User: The target is a bacterial four helix bundle protein.

Target sequence: MKRAARSTTQNIAEGFGRFHYRENIQFCRISRGSLFELIDDLICSVDEGFINQENYQVGRNKISNALALLNGYISYLNRCLTENK

Starting minibinder: EEEEKEEEKEAAKKLFYKMYDKAYKVLERLLKRIREVEDDGDEDEEEEPKTLFERLKDAIQKIVKFIAAFVGPPSPPGFPNDDDFRAWRRRRR

The predicted pose of the binder on its target:
Amino acid sequence: MKRAARSTTQNIAEGFGRFHYRENIQFCRISRGSLFELIDDLICSVDEGFINQENYQVGRNKISNALALLNGYISYLNRCLTENK
Amino acid sequence: EEEEKEEEKEAAKKLFYKMYDKAYKVLERLLKRIREVEDDGDEDEEEEPKTLFERLKDAIQKIVKFIAAFVGPPSPPGFPNDDDFRAWRRRRR
């Protein structure tokens, strides 16, 4: 019990600094991949004539905005990880 | 000509369903991270990441809403089968 509690406390401290950032970076990279797939699907939609160029551009701008925010968040997390070594 | 338009509508719905599912899964991942950040508490030094995370959540919601508009003018919200969409939506809550 006390041995497990001490290990849990120490793991939480180390995990909180490094695991939290690494886990978040991993989620962000997976999400970024999904956004790239959405761009590909959006291009297919306009090429097939399912949406017009105007709607394509609206969707592309929304996805690009999300990608910019995601990349900024990944950069922040990477800096945190580097500073914590 | 009429058959081709029906096939195009079906193909379009399939693609829009796929897009909607991808966008919604991104939103689900972010909502899980928001709950974890709230549970960890607010450390004053990390207000910038919290604000950026909220902006990212909003941006993803806008993508989901944009795709949803193409899924559904007529009958069930753009799914080939209304039961599939309802079951899918229940799992996504």

Every structure here is predicted, and every binding outcome is inferred from those structures rather than measured.

The first design is V26T, where the binder's valine rests against target S31. Does that leave predicted binding better or worse?

Advisor: Neither; predicted binding looks about equal, so the starting binder remains the current lead. T26 still meets target S31, though binder L52 and I60 lose contact with target L69 and L35, respectively. Threonine is close to valine in shape, which probably suffices beside a small polar serine.

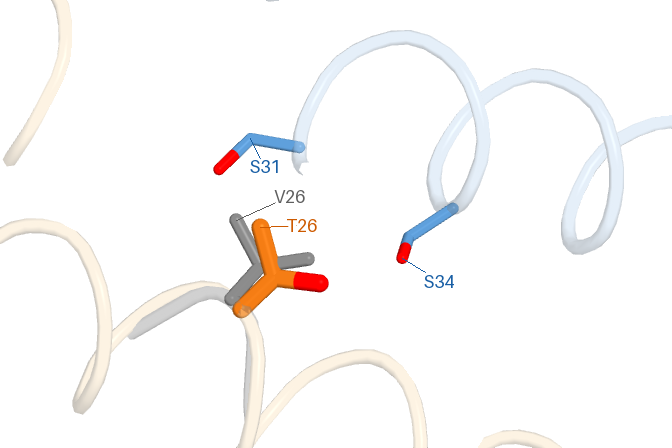
V26T is shown near target S31 and S34, with the old side chain gray, the new one orange and target residues blue. Throughout, dashed lines are the polar contacts of just the one model drawn; the text counts only contacts that most of the models share.

User: Suppose someone swaps in E43L and F70Y. In the binder's second helix, E43 has no lasting target contact, while F70 lies against target I51 and N55. Is that a predicted upgrade?

Advisor: No, more of a wash in the predictions. L43 also finds no steady partner. Y70 keeps both neighbors and adds a hydrogen bond to target N55. The retained aromatic ring may be doing the useful work, with the hydroxyl adding little.

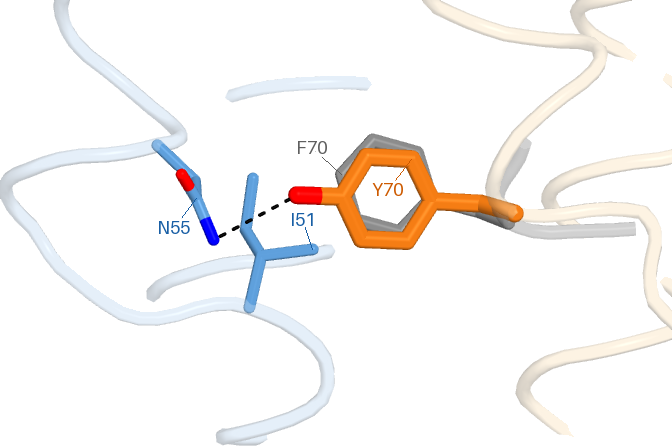
F70Y is shown beside target I51 and N55.

User: Binder A11 only grazes target F50, and binder I60 sits against target L35. Does A11D with I60L give the target a stronger predicted partner?

Advisor: No, an equivalent one, as modelled. D11 still grazes target F50, and L60 only brushes target L35 and A66. The charge is probably tolerated because it is peripheral, and close contact at position 60 seems dispensable.

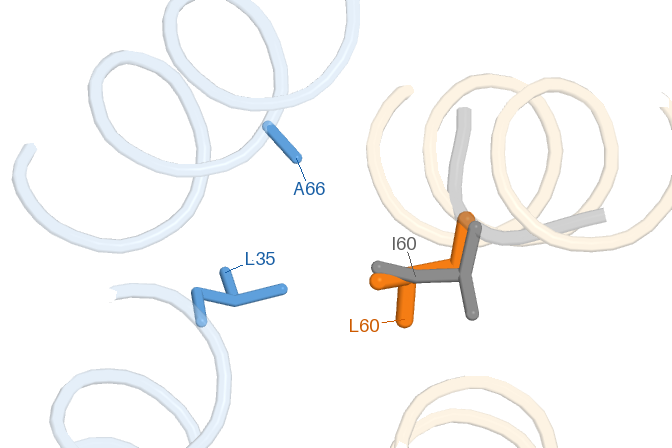
I60L is shown with target L35 and A66.

User: Binder R55, in the second helix, leans on target L69. If the binder carries R55N, is binding expected to get stronger?

Advisor: No, it is expected to stay about the same. N55 still reaches target L69. A leucine offers no charge to pair with, which may be why a shorter, neutral side chain serves as well as arginine.

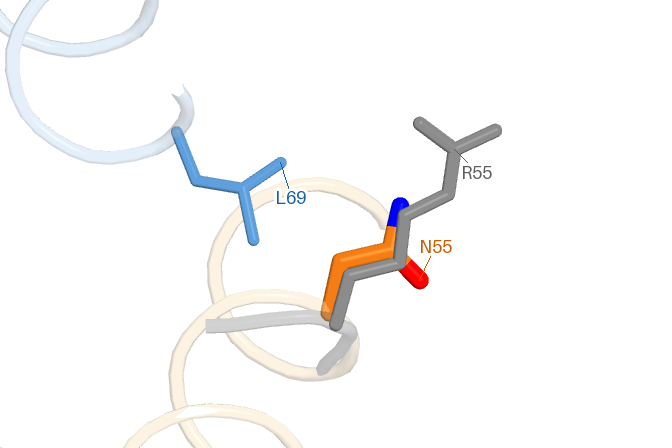
R55N is shown next to target L69.

User: In the first helix, binder L15 nestles among target D41, C44, S45 and F50, and binder R29 touches target I30. Tell me whether L15Y with R29E leaves predicted binding better or worse.

Advisor: Worse, by prediction. Y15 hydrogen bonds to the backbone of target D41 and keeps S45 and F50, but loses C44. Binder E29 meets target F27 instead of I30. The larger ring may fit poorly, or the new negative charge may be unwelcome near target E23; this design cannot separate the two.

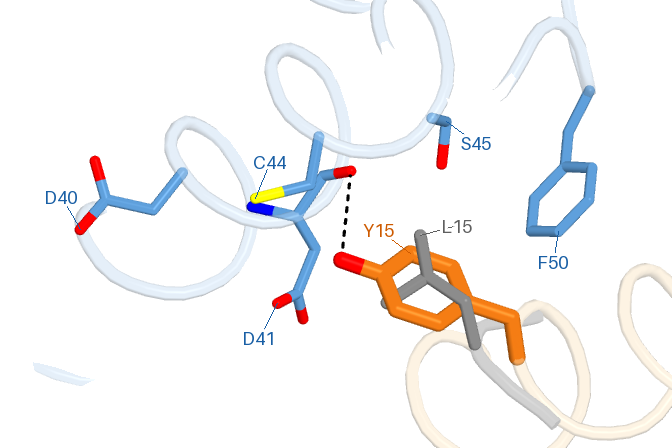
L15Y is shown among target D40, D41, C44, S45 and F50.

User: Suppose V26T returns alongside L52H. Binder V26 touches target S31, and binder L52 lies against target L69 and Y73. Would the predictions call that an upgrade?

Advisor: No, they call it a wash. T26 only skims target S31 and S34, while H52 keeps target Y73 and loses L69. Histidine's ring may be an adequate neighbor for the tyrosine, and that L69 contact also disappears in earlier designs without apparent cost.

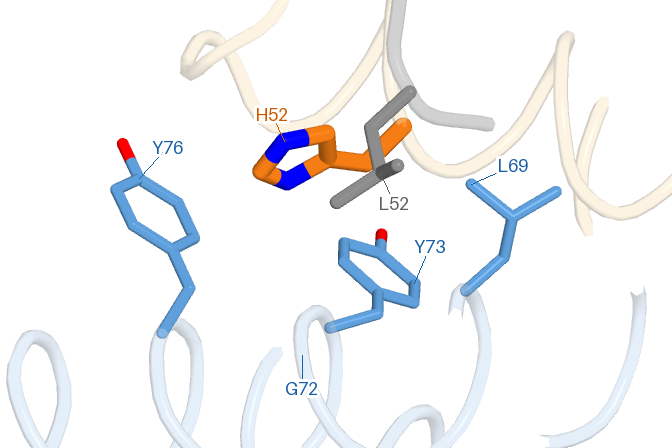
L52H is shown with target L69, G72, Y73 and Y76.

User: Binder A87, in the third helix, has no regular contact with the target. Does A87K make a stronger predicted partner?

Advisor: No, the prediction is an equivalent one. K87 makes no lasting contact either, so its charge probably lies too far from the interface to matter.

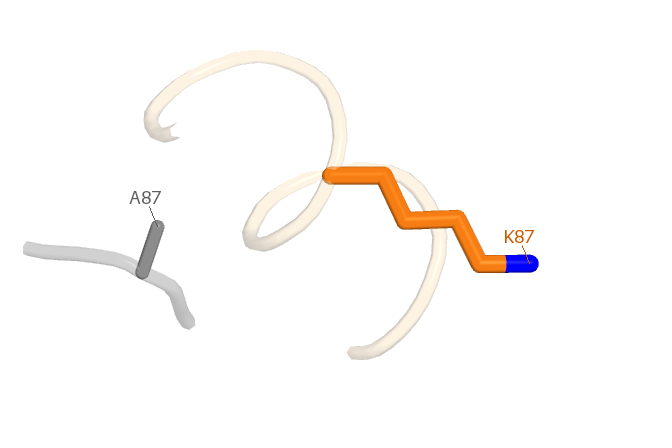
A87K is shown with the old binder laid onto the new pose and no target residue near enough to draw.

User: Binder F16 rests on target F50 and I51, and binder I63 on target K62 and I63. With F16L and I63F, would modelled binding get stronger?

Advisor: No, it is predicted to weaken instead. L16 has no steady contact, while F63 keeps its neighbors and also reaches target L38 and G59. Losing the ring at 16 may give up useful hydrophobic packing, or the ring at 63 may crowd the interface. Either swap could be responsible.

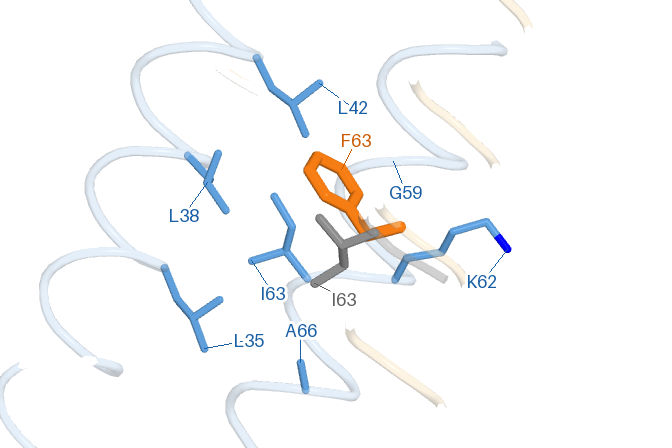
I63F is shown among target L35, L38, L42, G59, K62, I63 and A66.

User: Binder L52 contacts target L69 and Y73, and binder F66 covers target V58, G59 and K62. Tell me whether L52N with F66Q makes predicted binding better or worse than the current lead's.

Advisor: Far worse, according to the prediction. N52 retains only target Y73, and Q66 keeps target V58 and K62 but loses G59. Glycine leaves a hollow on a helix that a flat ring can fill, and glutamine probably fills it poorly. Both swaps replace hydrophobic groups with polar amides, however, so neither can take the blame alone.

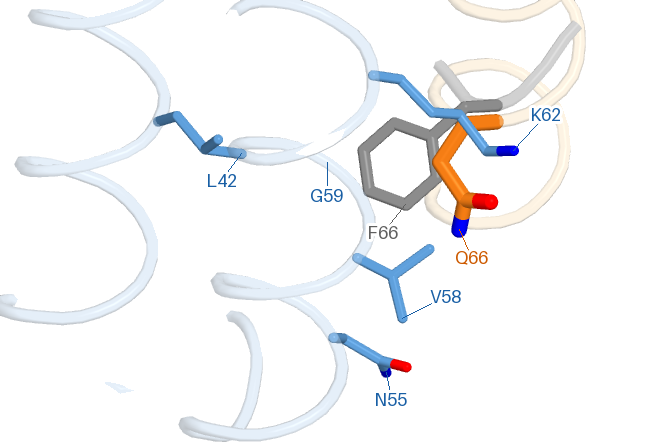
F66Q is shown with target L42, N55, V58, G59 and K62.

User: Suppose someone swaps in M19H and F53W. Binder M19 tucks against target L38, D41 and L42, and binder F53 meets target Y73. Is an upgrade expected?

Advisor: No, a large predicted downgrade. H19 keeps only target D41, while W53 stays on target Y73. The binder shifts, and its L15 leaves target D41, C44 and S45. Flexible, nonpolar methionine plausibly suits the leucines better than histidine does, although the bulkier tryptophan could contribute too.

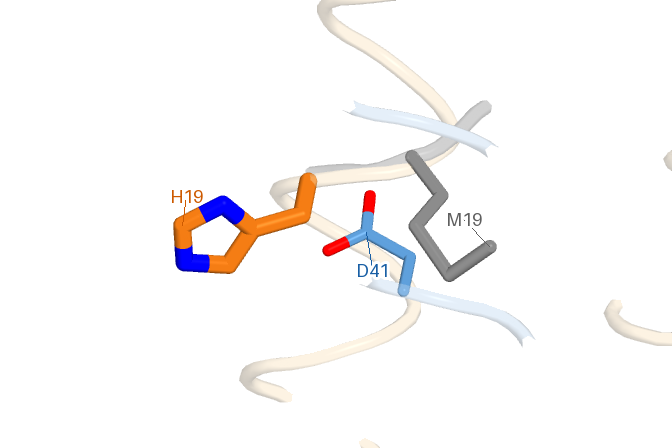
M19H is shown near target D41, with the old binder laid onto the new pose.

User: Binder P49, in the second helix, sits against target Y76. Does P49L give the target a stronger partner in the predictions?

Advisor: Yes, a stronger predicted partner, and this design becomes the current lead. L49 only brushes target N24 and L77, but neighboring binder E48 now lies against target Y76 and hydrogen bonds to it. Proline constrains the backbone and lacks an amide hydrogen, so replacing it may let this stretch of helix settle more favorably.

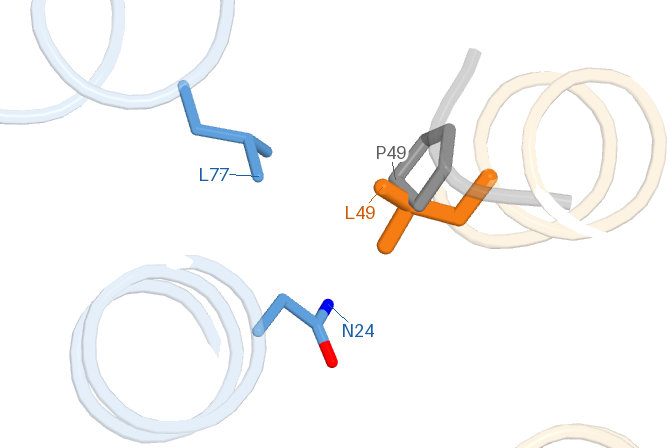
P49L is shown near target N24 and L77, with the old binder superimposed on the new pose.

User: Binder A12 touches target F50. Binder K22 lies along target E37 and L38 and forms salt bridges with E37 and D41. If the current lead carries A12T and K22I, does predicted binding strengthen?

Advisor: No, it is predicted to weaken sharply. The pose changes, leaving T12 just grazing target D41 and I22 on target S31. Isoleucine cannot pair with the acidic patch, a plausible cause, but threonine may also fit badly where alanine meets target F50.

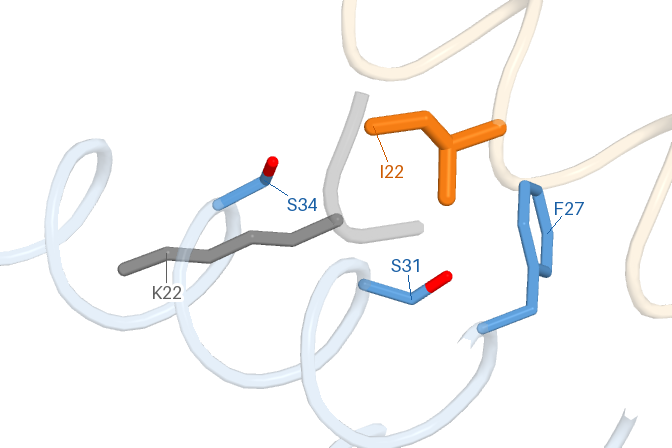
K22I is shown with target F27, S31 and S34, the old binder overlaid on the new pose.

User: Binder F70 lies against target I51 and N55. Tell me whether F70G leaves computed binding better or worse.

Advisor: Worse, as computed. G70 holds neither contact, and binder F16 loses target F50. Since tyrosine is tolerated here, the likely need is a large ring covering this patch. Glycine may also loosen the helix.

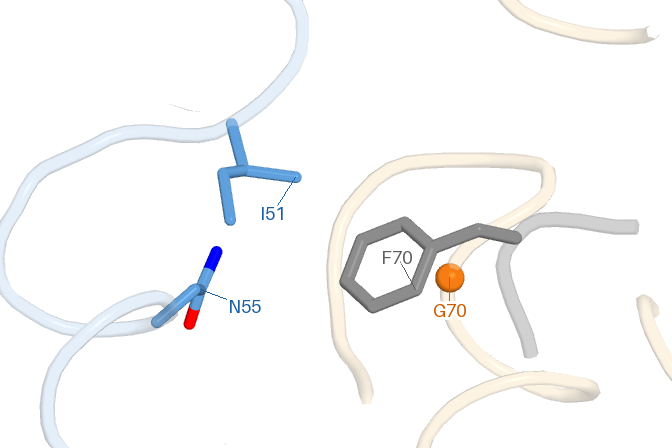
F70G is shown beside target I51 and N55.

User: Suppose A87K goes into the current lead, where binder A87 still has no steady partner. Is that a predicted upgrade?

Advisor: No, the prediction is again a wash. K87 stays clear of the target and the other contacts hold, consistent with a position outside the interface.

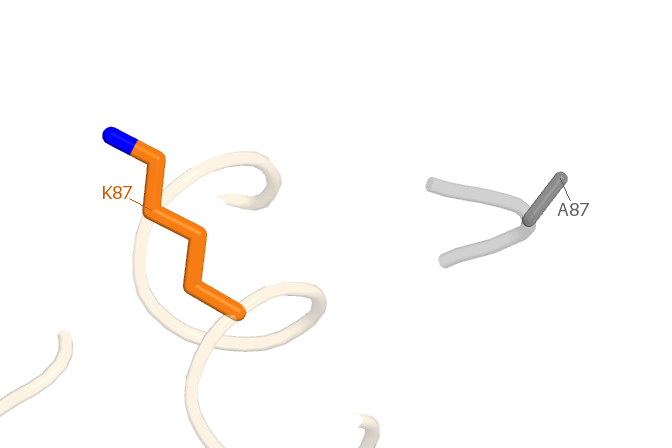
A87K is shown with the old binder overlaid on the new pose and no target residue within drawing range.

User: Binder L15 sits among target D41, C44, S45 and F50, while binder K62 just skims the target's own K62. Do L15R and K62S together make a stronger predicted partner?

Advisor: Yes, a stronger one by prediction, and both swaps join P49L in the current lead. R15 lies along target E37 and D41, forming a salt bridge with D41, and S62 hydrogen bonds to target K62. The pose shifts: binder A12 and F16 leave target F50, binder K18 pairs with target E37, and binder M19 gains target S34 and L35. Arginine probably suits the acidic patch, while serine may relieve repulsion between the lysines. Their separate contributions are unknown.

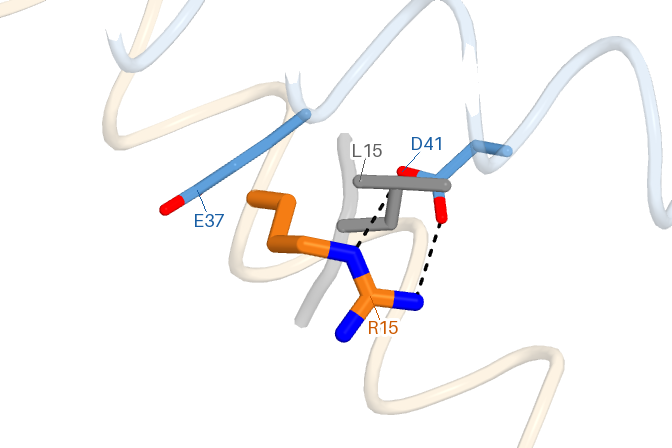
L15R is shown with target E37 and D41, the old binder laid onto the new pose.

User: In the current lead, binder E45 rests against target Y76 and hydrogen bonds to it. With E45N, would binding be expected to get stronger?

Advisor: No, it is expected to weaken greatly. The prediction cannot place the binder reliably, so no new contacts are available to explain the drop. One possibility is that shorter, neutral asparagine cannot maintain the bond to the tyrosine.

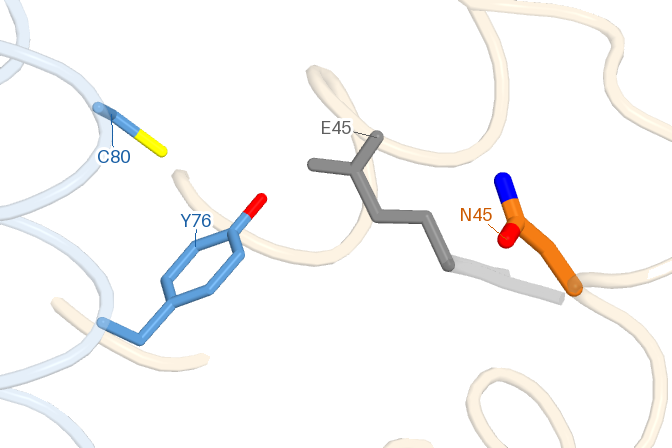
E45N is shown near target Y76 and C80, with the variant laid onto the earlier design's pose.

User: Binder V26 now nestles against target F27, C28 and Y73. Tell me whether V26T leaves predicted binding better or worse than the current lead's.

Advisor: Worse, in this prediction. T26 trades those contacts for a hydrogen bond to target S31, and binder L56 loses target L70. The surroundings probably explain the contrast with the starting pose: a hydroxyl is tolerable beside serine, but costs something once valine has largely hydrophobic neighbors.

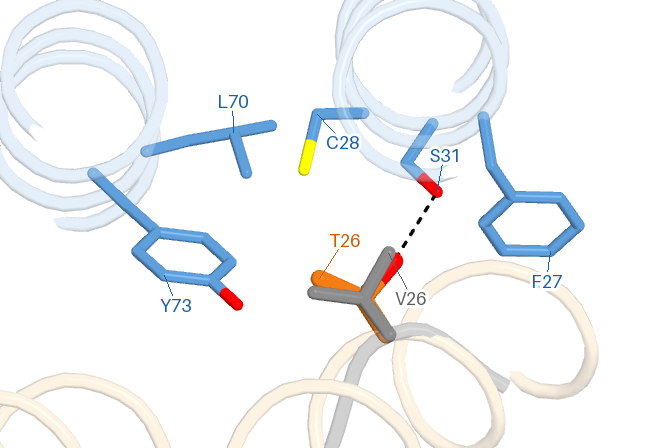
V26T is shown among target F27, C28, S31, L70 and Y73.

User: Which design comes out best overall, and what does this target want from a binder?

Advisor: The best predicted design carries L15R, P49L and K62S. Its interface is confidently modelled, and it is expected to bind better than the starting binder.

Final sequence: EEEEKEEEKEAAKKRFYKMYDKAYKVLERLLKRIREVEDDGDEDEEEELKTLFERLKDAIQSIVKFIAAFVGPPSPPGFPNDDDFRAWRRRRR

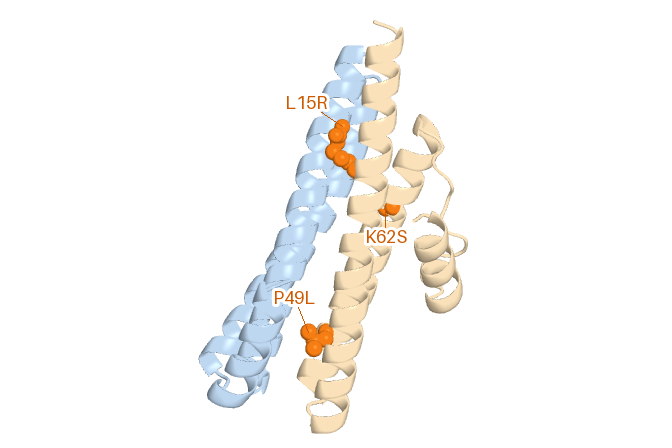
The whole final complex is shown with the target pale blue, the binder pale orange and side chains that differ from the start as orange spheres.

Along the binder's first helix, the predictions favor positive side chains facing target E37 and D41, supplied here by K18 and R15. They also favor nonpolar ones at 19 and 26: methionine against target L35 and L38, and valine against target F27, C28 and Y73.

Along the second helix, they favor glutamate at 45 and leucine over proline at 49, both beside target Y76. Hydrophobic binder L52 and L56 cover target L69, L70 and Y73, while aromatic rings at 66 and 70 cover the surface around target G59 and I51. A small polar residue at 62 appears to suit target K62, though that evidence comes paired with L15R.

The predictions argue against removing the ring at 70, putting asparagine at 45, or adding a hydroxyl at 26 in the final pose. Less certainly, because the swaps come in pairs, they discourage polar replacements at 19 and 66, extra bulk at 63, and giving up salt bridges to the target's acidic patch.